# Mutating a nanobody against a JAB domain-containing protein

The nanobody covers a largely nonpolar surface of a JAB domain-containing protein, made up of one face of a helix, neighboring strand residues and an adjacent loop. All structures and outcomes here come from comparing computer predictions, and none is measured.

Target sequence: MTVHRRTPLPTATARGQLLVAEQILAPTTRSLRASFGPDGPHEGLVLWLGRTVGSTTLAVSVVCPPARTGRGYVLLDEHAVALAARAARSYGLGVVAQVHSHPGRDTRHSDGDDHLVLMPFPDMFSLVVADYGQGDLHPSRGAGLHQYQDGQWVQVIDDDAMTVVPSSPAHANTIGSAQLT

Starting nanobody: AVQLQASGGGFVQPGGSLRLSCAASGFTSSINVMGWFRQAPGKEREFVSYIQLSSGSTYYEDSVKGRFTISRDNSKNTVYLQMNSLRAEDTATYYCAAASSILLLLLQDRKIYWGQGTQVTVSS

Backbone model:
Amino acid sequence: MTVHRRTPLPTATARGQLLVAEQILAPTTRSLRASFGPDGPHEGLVLWLGRTVGSTTLAVSVVCPPARTGRGYVLLDEHAVALAARAARSYGLGVVAQVHSHPGRDTRHSDGDDHLVLMPFPDMFSLVVADYGQGDLHPSRGAGLHQYQDGQWVQVIDDDAMTVVPSSPAHANTIGSAQLT
Amino acid sequence: AVQLQASGGGFVQPGGSLRLSCAASGFTSSINVMGWFRQAPGKEREFVSYIQLSSGSTYYEDSVKGRFTISRDNSKNTVYLQMNSLRAEDTATYYCAAASSILLLLLQDRKIYWGQGTQVTVSS
């Protein structure tokens, strides 16, 4: 399925890099694949939460806000964006990326995707996943990575702009109270 | 940089009305949304309302919906908050804010612009 655009999608190298904690990939995929309606699979959406330090953005958590969905679209209204912002603030995080699915293998932003979160912000990332979330999440294996640069979304052409960082269990063994400094 | 000048606070009885104003100056082409937050003593700052400057689209926290109205002037550099049917729990310092996006405003990102607070006191 080919995405709809009135003007060509510009391309560029990423500003900075996106590091993604491995532990958020499975929840992302589950949420995208869970989007469904009476007419079959729908596009899904999650937001990745994290922080940007210098030129490096780290995505460490995922939320699934309420969205309007259909077979070929997903949109957030003002209430959904407010809920997502409140959740992010409650964790001490910001929103760093939108992640949504497309029906087919064309993972480029459509005209509609450019406005999915209403008003994107500078250097925000957007990841599009093929085949209603069945596609791989990495840009080197079919996902479409985009970034908001200079007032517009661009397709990121460098595959290594996104790196998945392996993660260990959520907590370390306790070795004693206050013994280490 | 963007400077925000807020005004219009004061003392009012329950059921009364006040109108707050916030004027933006400086590099105002960098802002796309303006809004209001409030902070009561001992509480966290909370979202009240915003308006998208170009479209005029608005959004309100549930507790003020139907009582407060945000609007903008023709220049799109000044926004107003009309507060009707005021209650004691509306007593707070009100802060104007401006941002390049709705999400940054709602996140209260460090890069958004804040005005000085203006006190609203609702008391008999």
């Amino acid at each position: 399925m080919t995405v709809h655009r009135r003007t060509p999608l510009p391309t560029a190298t990423a500003r900075g890099q996106l590091l993604v904690a491995e532990q958020i990939l499975a929840p992302t995929t589950r949420s995208l694949r869970a989007s469904f309606g009476p007419d079959g699979p729908h596009e899904g959406l999650v937001l990745w939460l994290g922080r940007t330090v210098g030129s490096t953005t780290l995505a460490v958590s995922v939320v699934c806000p309420p969205a309007r969905t259909g077979r070929g679209y997903v949109l957030l209204d003002e209430h959904a964006v407010a809920l997502a912002a409140r959740a992010a603030r409650s964790y001490g995080l910001g929103v760093v990326a939108q992640v949504h699915s497309h029906p087919g293998r064309d993972t480029r932003h459509s005209d509609g995707d450019d406005h999915l979160v209403l008003m994107p912000f500078p250097d925000m990332f957007s990841l599009v996943v093929a085949d209603y979330g069945q596609g791989d999440l990495h840009p080197s294996r079919g996902a479409g990575l985009h970034q908001y640069q200079d007032g517009q979304w661009v397709q990121v052409i460098d595959d290594d702009a996104m790196t998945v960082v392996p993660s260990s269990p959520a907590h370390a063994n306790t070795i004693g109270s206050a013994q280490l400094t | 940089a963007v400077q925000l000048q807020a005004s219009g606070g004061g003392f009012v009885q329950p059921g009364g009305s006040l109108r707050l104003s916030c004027a933006a100056s400086g590099f105002t082409s960098s802002i796309n949304v303006m809004g209001w937050f409030r902070q009561a003593p001992g509480k966290e700052r909370e979202f009240v309302s915003y308006i998208q400057l170009s479209s005029g689209s608005t959004y309100y926290e549930d507790s003020v919906k139907g009582r407060f109205t945000i609007s903008r002037d023709n220049s799109k550099n000044t926004v107003y908050l009309q507060m009707n049917s005021l209650r004691a729990e509306d007593t707070a310092t009100y802060y104007c804010a401006a941002a390049s996006s709705i999400l940054l405003l709602l996140l209260q990102d460090r890069k958004i612009y804040w005005g000085q607070g203006t006190q609203v006191t609702v008391s008999s």

Numbering is sequential along each chain and follows no antibody scheme. Initially, the binder's CDR3 loop spans the target helix (V81, A82, A85, R89) and loop (L118, M119, F121), with CDR1 and CDR2 alongside. Each candidate derives from the parent, the best design at that point, and is compared with it. Mutated positions always belong to the binder.

## 1. Position 52

Mutating Q to I at position 52, in CDR2, ranks far lower. Q52 rests against target M119, whereas the candidate cannot be placed reliably on the target. Isoleucine is more hydrophobic, but its branch near the backbone may fit poorly here.

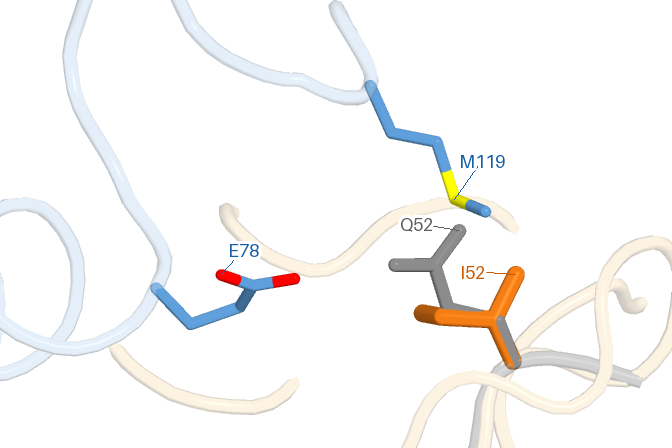
Q to I at position 52, overlaid on the parent's pose, with the old side chain gray, the new one orange and target E78 and M119 blue. Here and below, any dashes link polar atoms that lie close in one sampled model; the text goes by what most predictions agree on, which may be fewer bonds.

## 2. Positions 50 and 108

Y to N at position 50 with Q to E at position 108 greatly underperforms in silico. In the parent, Y50 of CDR2 grazes target E78, and Q108 of CDR3 leans on target R89. Glutamate could in principle pair with that arginine, yet no dependable complex emerges, and either mutation may be responsible.

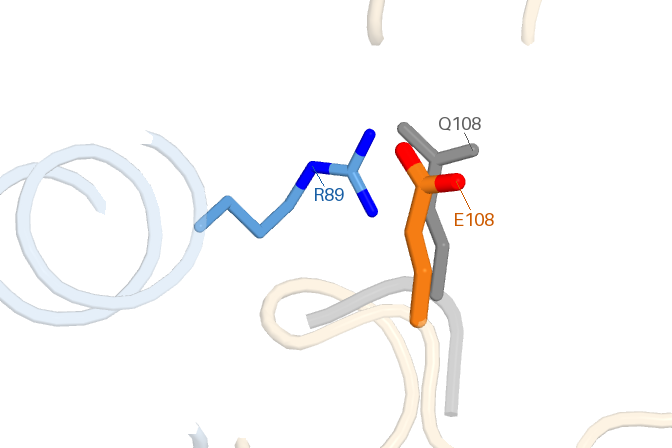
Q to E at position 108 beside target R89, overlaid on the parent's pose.

## 3. Positions 57 and 101

The candidate with S to Y at position 57 and S to I at position 101 is predicted to bind much worse. S57 of CDR2 hydrogen-bonds to target E78, and S101 of CDR3 touches target M119. With both serines enlarged, the binding mode becomes uncertain, possibly through crowding.

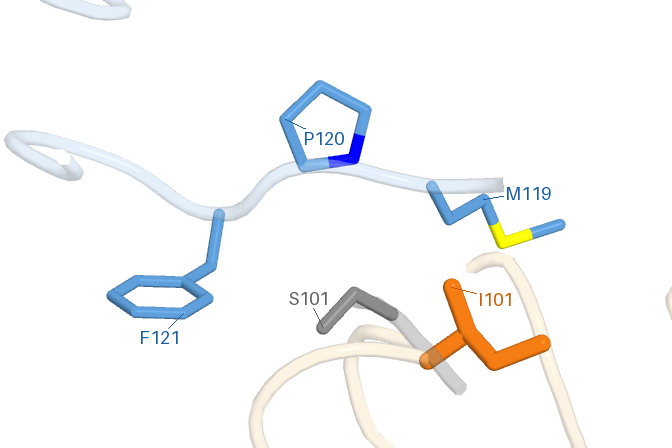
S to I at position 101 near target M119, P120 and F121, superimposed on the parent's pose.

## 4. Positions 100 and 106

Within CDR3, S to I at position 100 plus L to Y at position 106 is computed to be strongly unfavorable. S100 only skims target M119 and P122, while L106 lies on the target helix at V81, A82 and A85. No trustworthy arrangement is found for the candidate. Such small nonpolar residues may suit leucine better than tyrosine, although the mutations are not separated.

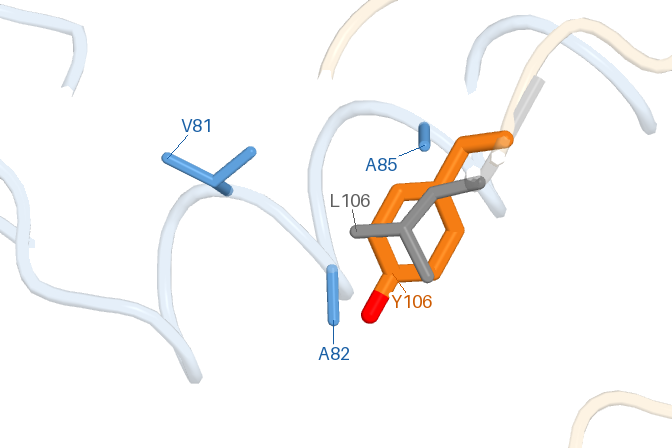
L to Y at position 106 by target V81, A82 and A85, overlaid on the parent's pose.

## 5. Positions 59 and 102

Combining Y to W at position 59 with I to W at position 102 is expected to reduce affinity sharply. Y59 of CDR2 covers target E78, H79 and A82 and hydrogen-bonds to H79, while I102 of CDR3 meets target L118 and M119. The tryptophans remove a hydroxyl and add bulk, either of which might explain why the candidate lacks a convincing placement.

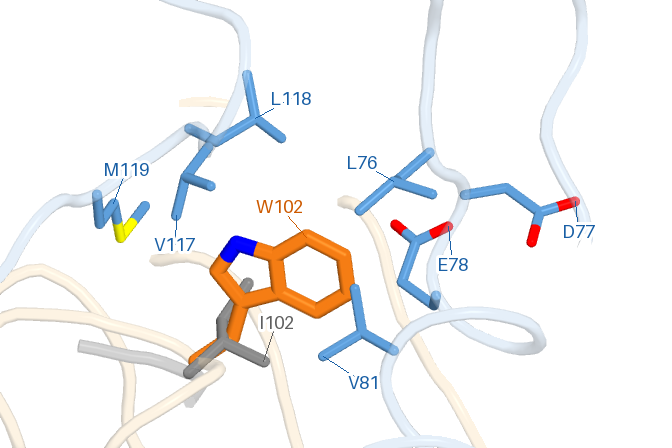
I to W at position 102 among target residues including E78, V81, L118 and M119.

## 6. Positions 32 and 103

N to G at position 32 with L to V at position 103 ranks far below the parent. N32 of CDR1 touches target M119, and L103 of CDR3 reaches target V81, V95 and F121. Shortening both side chains plausibly removes packing, but the resulting complex is too uncertain to show this.

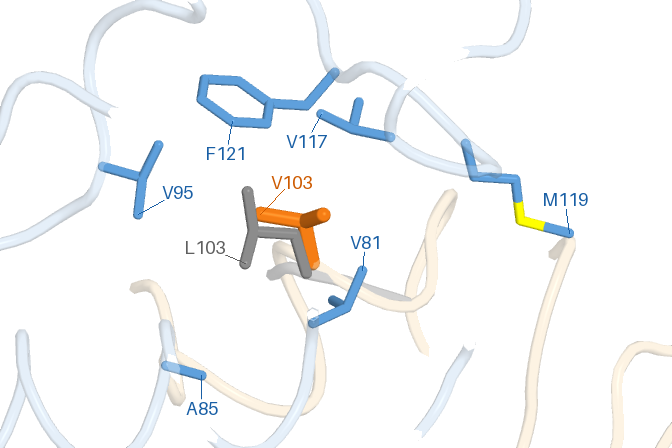
L to V at position 103 near target V81, V95 and F121, superimposed on the parent's pose.

## 7. Position 101

Alone, S to I at position 101 underperforms in silico by a wide margin. Serine fits against target M119, whereas isoleucine yields no reliable complex, suggesting little room beside the target loop. This mutation could by itself account for the result of candidate 3.

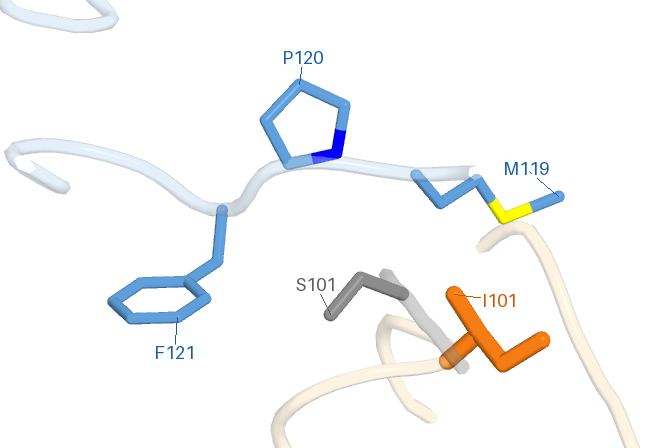
S to I at position 101 beside target M119, P120 and F121, overlaid on the parent's pose.

## 8. Positions 102 and 112

Mutating I to V at both positions 102 and 112, in CDR3, ranks higher, and this candidate becomes the parent. V102 keeps the contact with target M119 but gives up L118, and binder V33 now also meets M119. Position 112 has no persistent target contact before or after. Trimming may let the loops settle differently, though neither mutation can be credited alone.

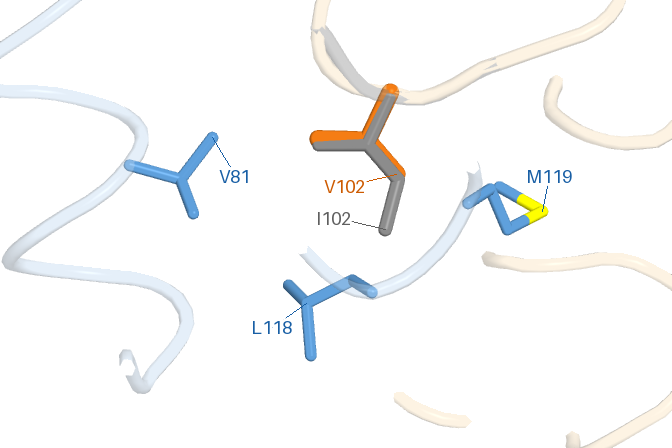
I to V at position 102 with target V81, L118 and M119.

## 9. Positions 103 and 104

L to F at position 103 with L to Y at position 104 is predicted to bind far worse. Both CDR3 leucines contact target F121, and L103 also reaches target V95. Aromatic rings might complement F121, but the candidate has no well-defined position on the target, leaving the cause unresolved.

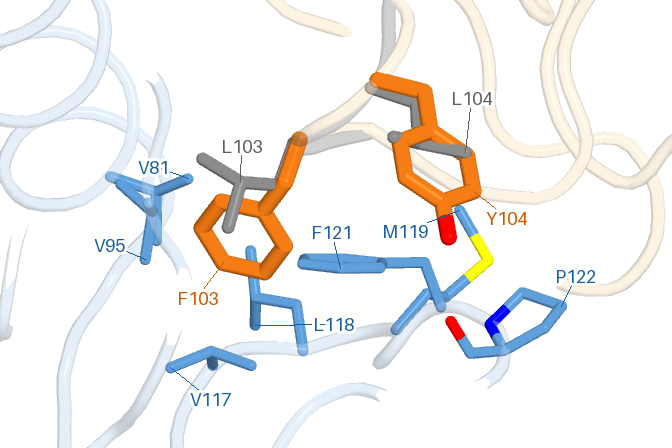
L to F at position 103 and L to Y at position 104 near target V95 and F121, overlaid on the parent's pose.

## 10. Positions 107 and 108

L to E at position 107 with Q to G at position 108 ranks about level with the parent, which is retained. In CDR3, E107 preserves leucine's packing against target A85 and G94, trading a backbone hydrogen bond with target R89 for a bond to the backbone of target V95. G108 loses glutamine's contact with R89.

Elsewhere, binder R110 engages target G94 and V95, and binder L103 reaches target V81. However, binder V33 and V102 leave target M119, and binder Y59 loses its hydrogen bond to target H79. These gains and losses appear to cancel.

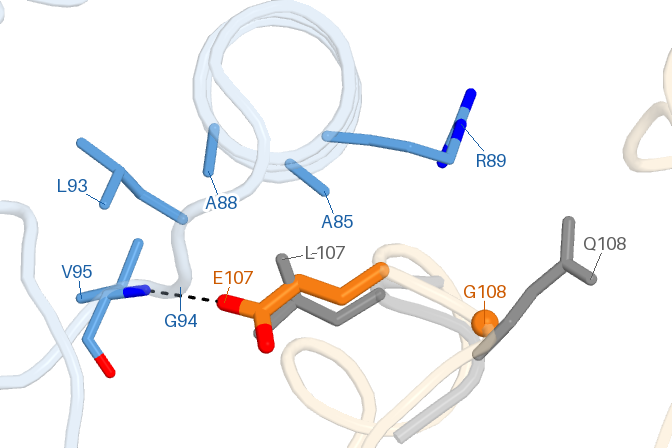
L to E at position 107 and Q to G at position 108 with target A85, R89, G94 and V95.

## 11. Position 104

L to I at position 104 is computed to be unfavorable. Both isomers touch target F121, while binder L103 gains target V81 and binder V33 loses target M119. Since hydrophobicity hardly changes, side-chain shape probably matters.

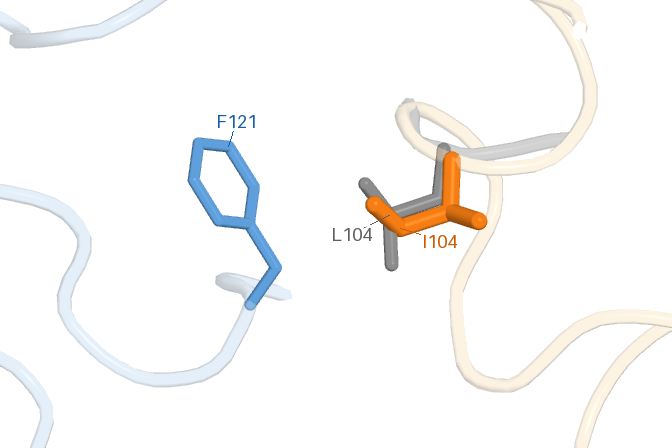
L to I at position 104 beside target F121.

## 12. Position 104

A large reduction in affinity is expected from L to V at position 104. Leucine's contact with target F121 gives way to an uncertain binding mode. Valine branches like isoleucine but is shorter, so it may lack both the shape and the reach required.

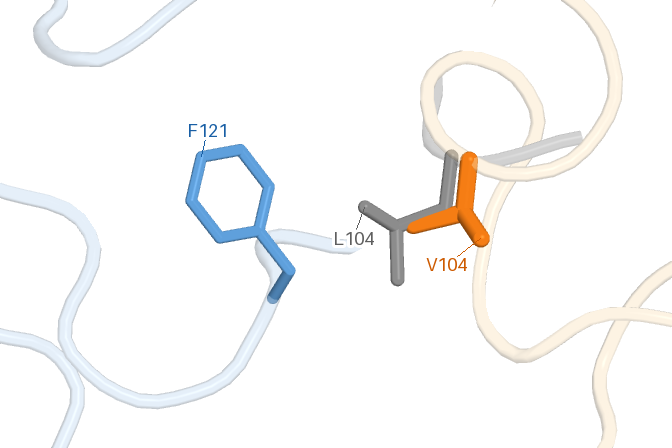
L to V at position 104 beside target F121.

## 13. Positions 104 and 107

L to D at position 104 with L to S at position 107 ranks much lower. The parent's leucines cover target F121 and target A85 and G94, respectively, and the candidate has no credible placement. Short polar side chains probably cover these patches poorly, although their individual costs are unknown.

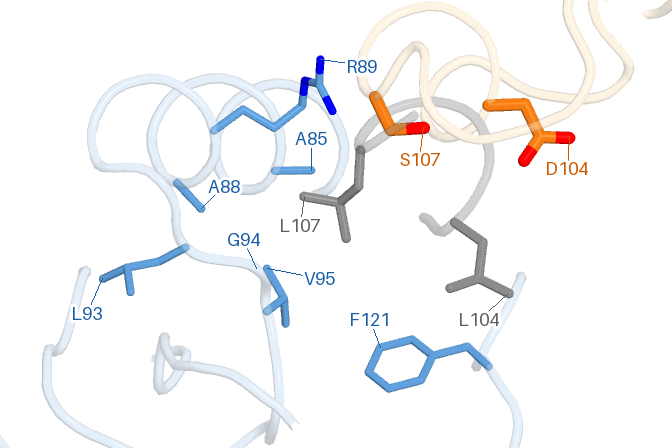
L to D at position 104 and L to S at position 107 with target A85, R89, G94 and F121.

## 14. Positions 104 and 108

L to R at position 104 with Q to G at position 108 heavily underperforms in silico. The original residues lie against target F121 and R89, and no reliable complex is obtained without them. Because candidate 10 accommodates G108, the charged arginine at a nonpolar contact is the likelier cause.

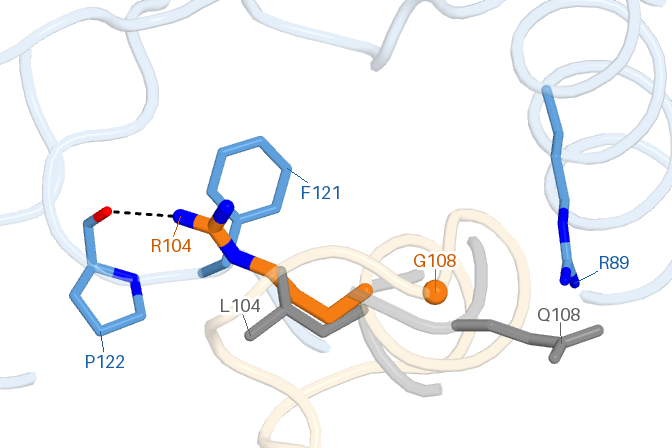
L to R at position 104 and Q to G at position 108 with target R89, F121 and P122.

## 15. Position 107

On its own, L to E at position 107 is expected to enhance affinity, and it is carried forward. Glutamate retains the packing against target A85 and G94 and the backbone hydrogen bond with target R89, while adding a bond to the backbone of target V95. Its methylene groups presumably stand in for leucine while its carboxylate accepts the new bond.

Binder S101 and L103 gain target F121 and V81, respectively, whereas binder V33 and L106 lose target M119 and V81. Comparison with candidate 10 suggests that G108 offsets the benefit there.

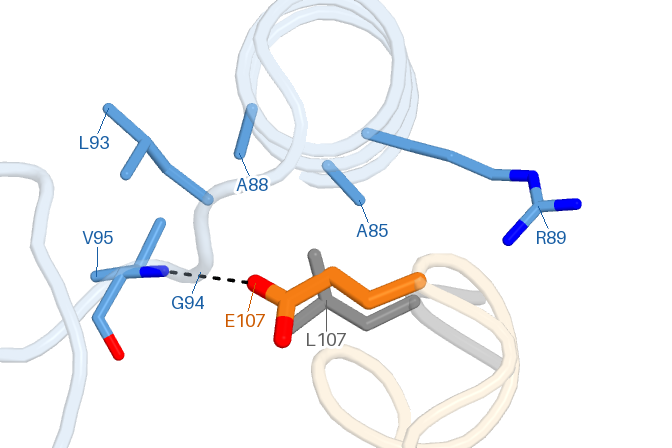
L to E at position 107 with target A85, R89, G94 and V95.

## 16. Positions 103 and 109

L to W at position 103 with D to S at position 109 outperforms the parent in silico and replaces it. L103 contacts target V81, V95 and V117. Tryptophan keeps these, adds target L47, L76, A84, A85 and F121, and hydrogen-bonds to the backbone of target L118. Nearby, binder S101 bonds to the backbone of target M119, and binder V33 and V102 regain target M119 and L118, respectively.

The indole appears to fill a hydrophobic pocket that leucine only partly occupies. Position 109, also in CDR3, has no lasting target contact in either form, but an indirect contribution remains possible.

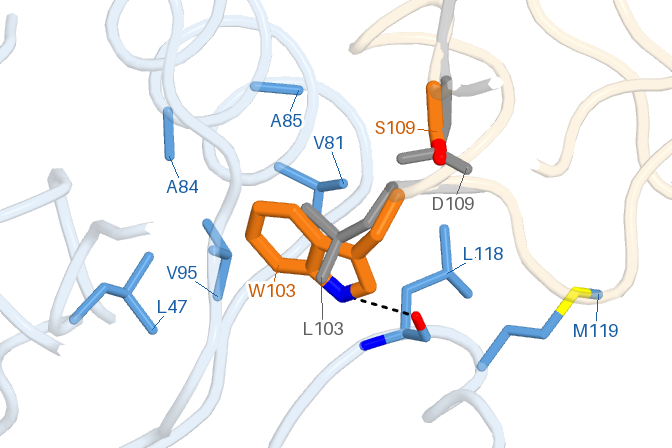
L to W at position 103 and D to S at position 109, with target residues including L47, V81, V95 and L118.

## 17. Positions 50 and 101

Y to H at position 50 with S to F at position 101 is predicted to bind much worse. Y50 merely brushes target E78 and L118, whereas S101 sits against target M119 and F121 and bonds to the M119 backbone. The candidate cannot be positioned with confidence. Phenylalanine's bulk and missing hydroxyl are plausible causes, consistent with candidate 7, though H50 may contribute.

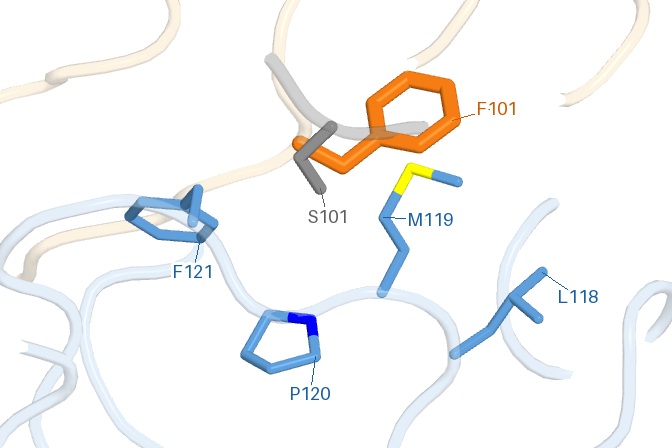
S to F at position 101 near target L118, M119, P120 and F121, overlaid on the parent's pose.

## The final design and the target's preferences

Candidate 16 is the best design overall and ranks far above the start, with a confidently predicted interface. It carries the new residues V102, W103, E107, S109 and V112.

Final nanobody: AVQLQASGGGFVQPGGSLRLSCAASGFTSSINVMGWFRQAPGKEREFVSYIQLSSGSTYYEDSVKGRFTISRDNSKNTVYLQMNSLRAEDTATYYCAAASSVWLLLEQSRKVYWGQGTQVTVSS

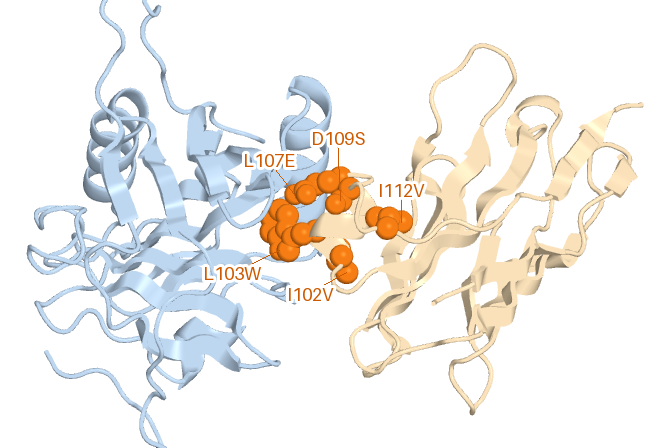
The whole final complex, with the target pale blue, the binder pale orange and side chains that differ from the start as orange spheres.

The predictions favor an interface carried by CDR3, combining nonpolar packing with hydrogen bonds to the target backbone. They favor tryptophan at position 103, tested only alongside S109, in the pocket between helix, strands and loop, and glutamate at 107 beside target V95. Along the target loop they prefer a small serine at 101, a modest aliphatic residue at 102 and leucine at 104.

Binder Y59, L106 and Q108 cover the target helix, where framework E61 forms a salt bridge with target R86, and binder N32, V33 and Q52 surround target M119. The predictions argue against bulk at 101, isoleucine at 52 and β-branched residues at 104. Less directly, paired mutations also count against charge at 104 and glycine at 108.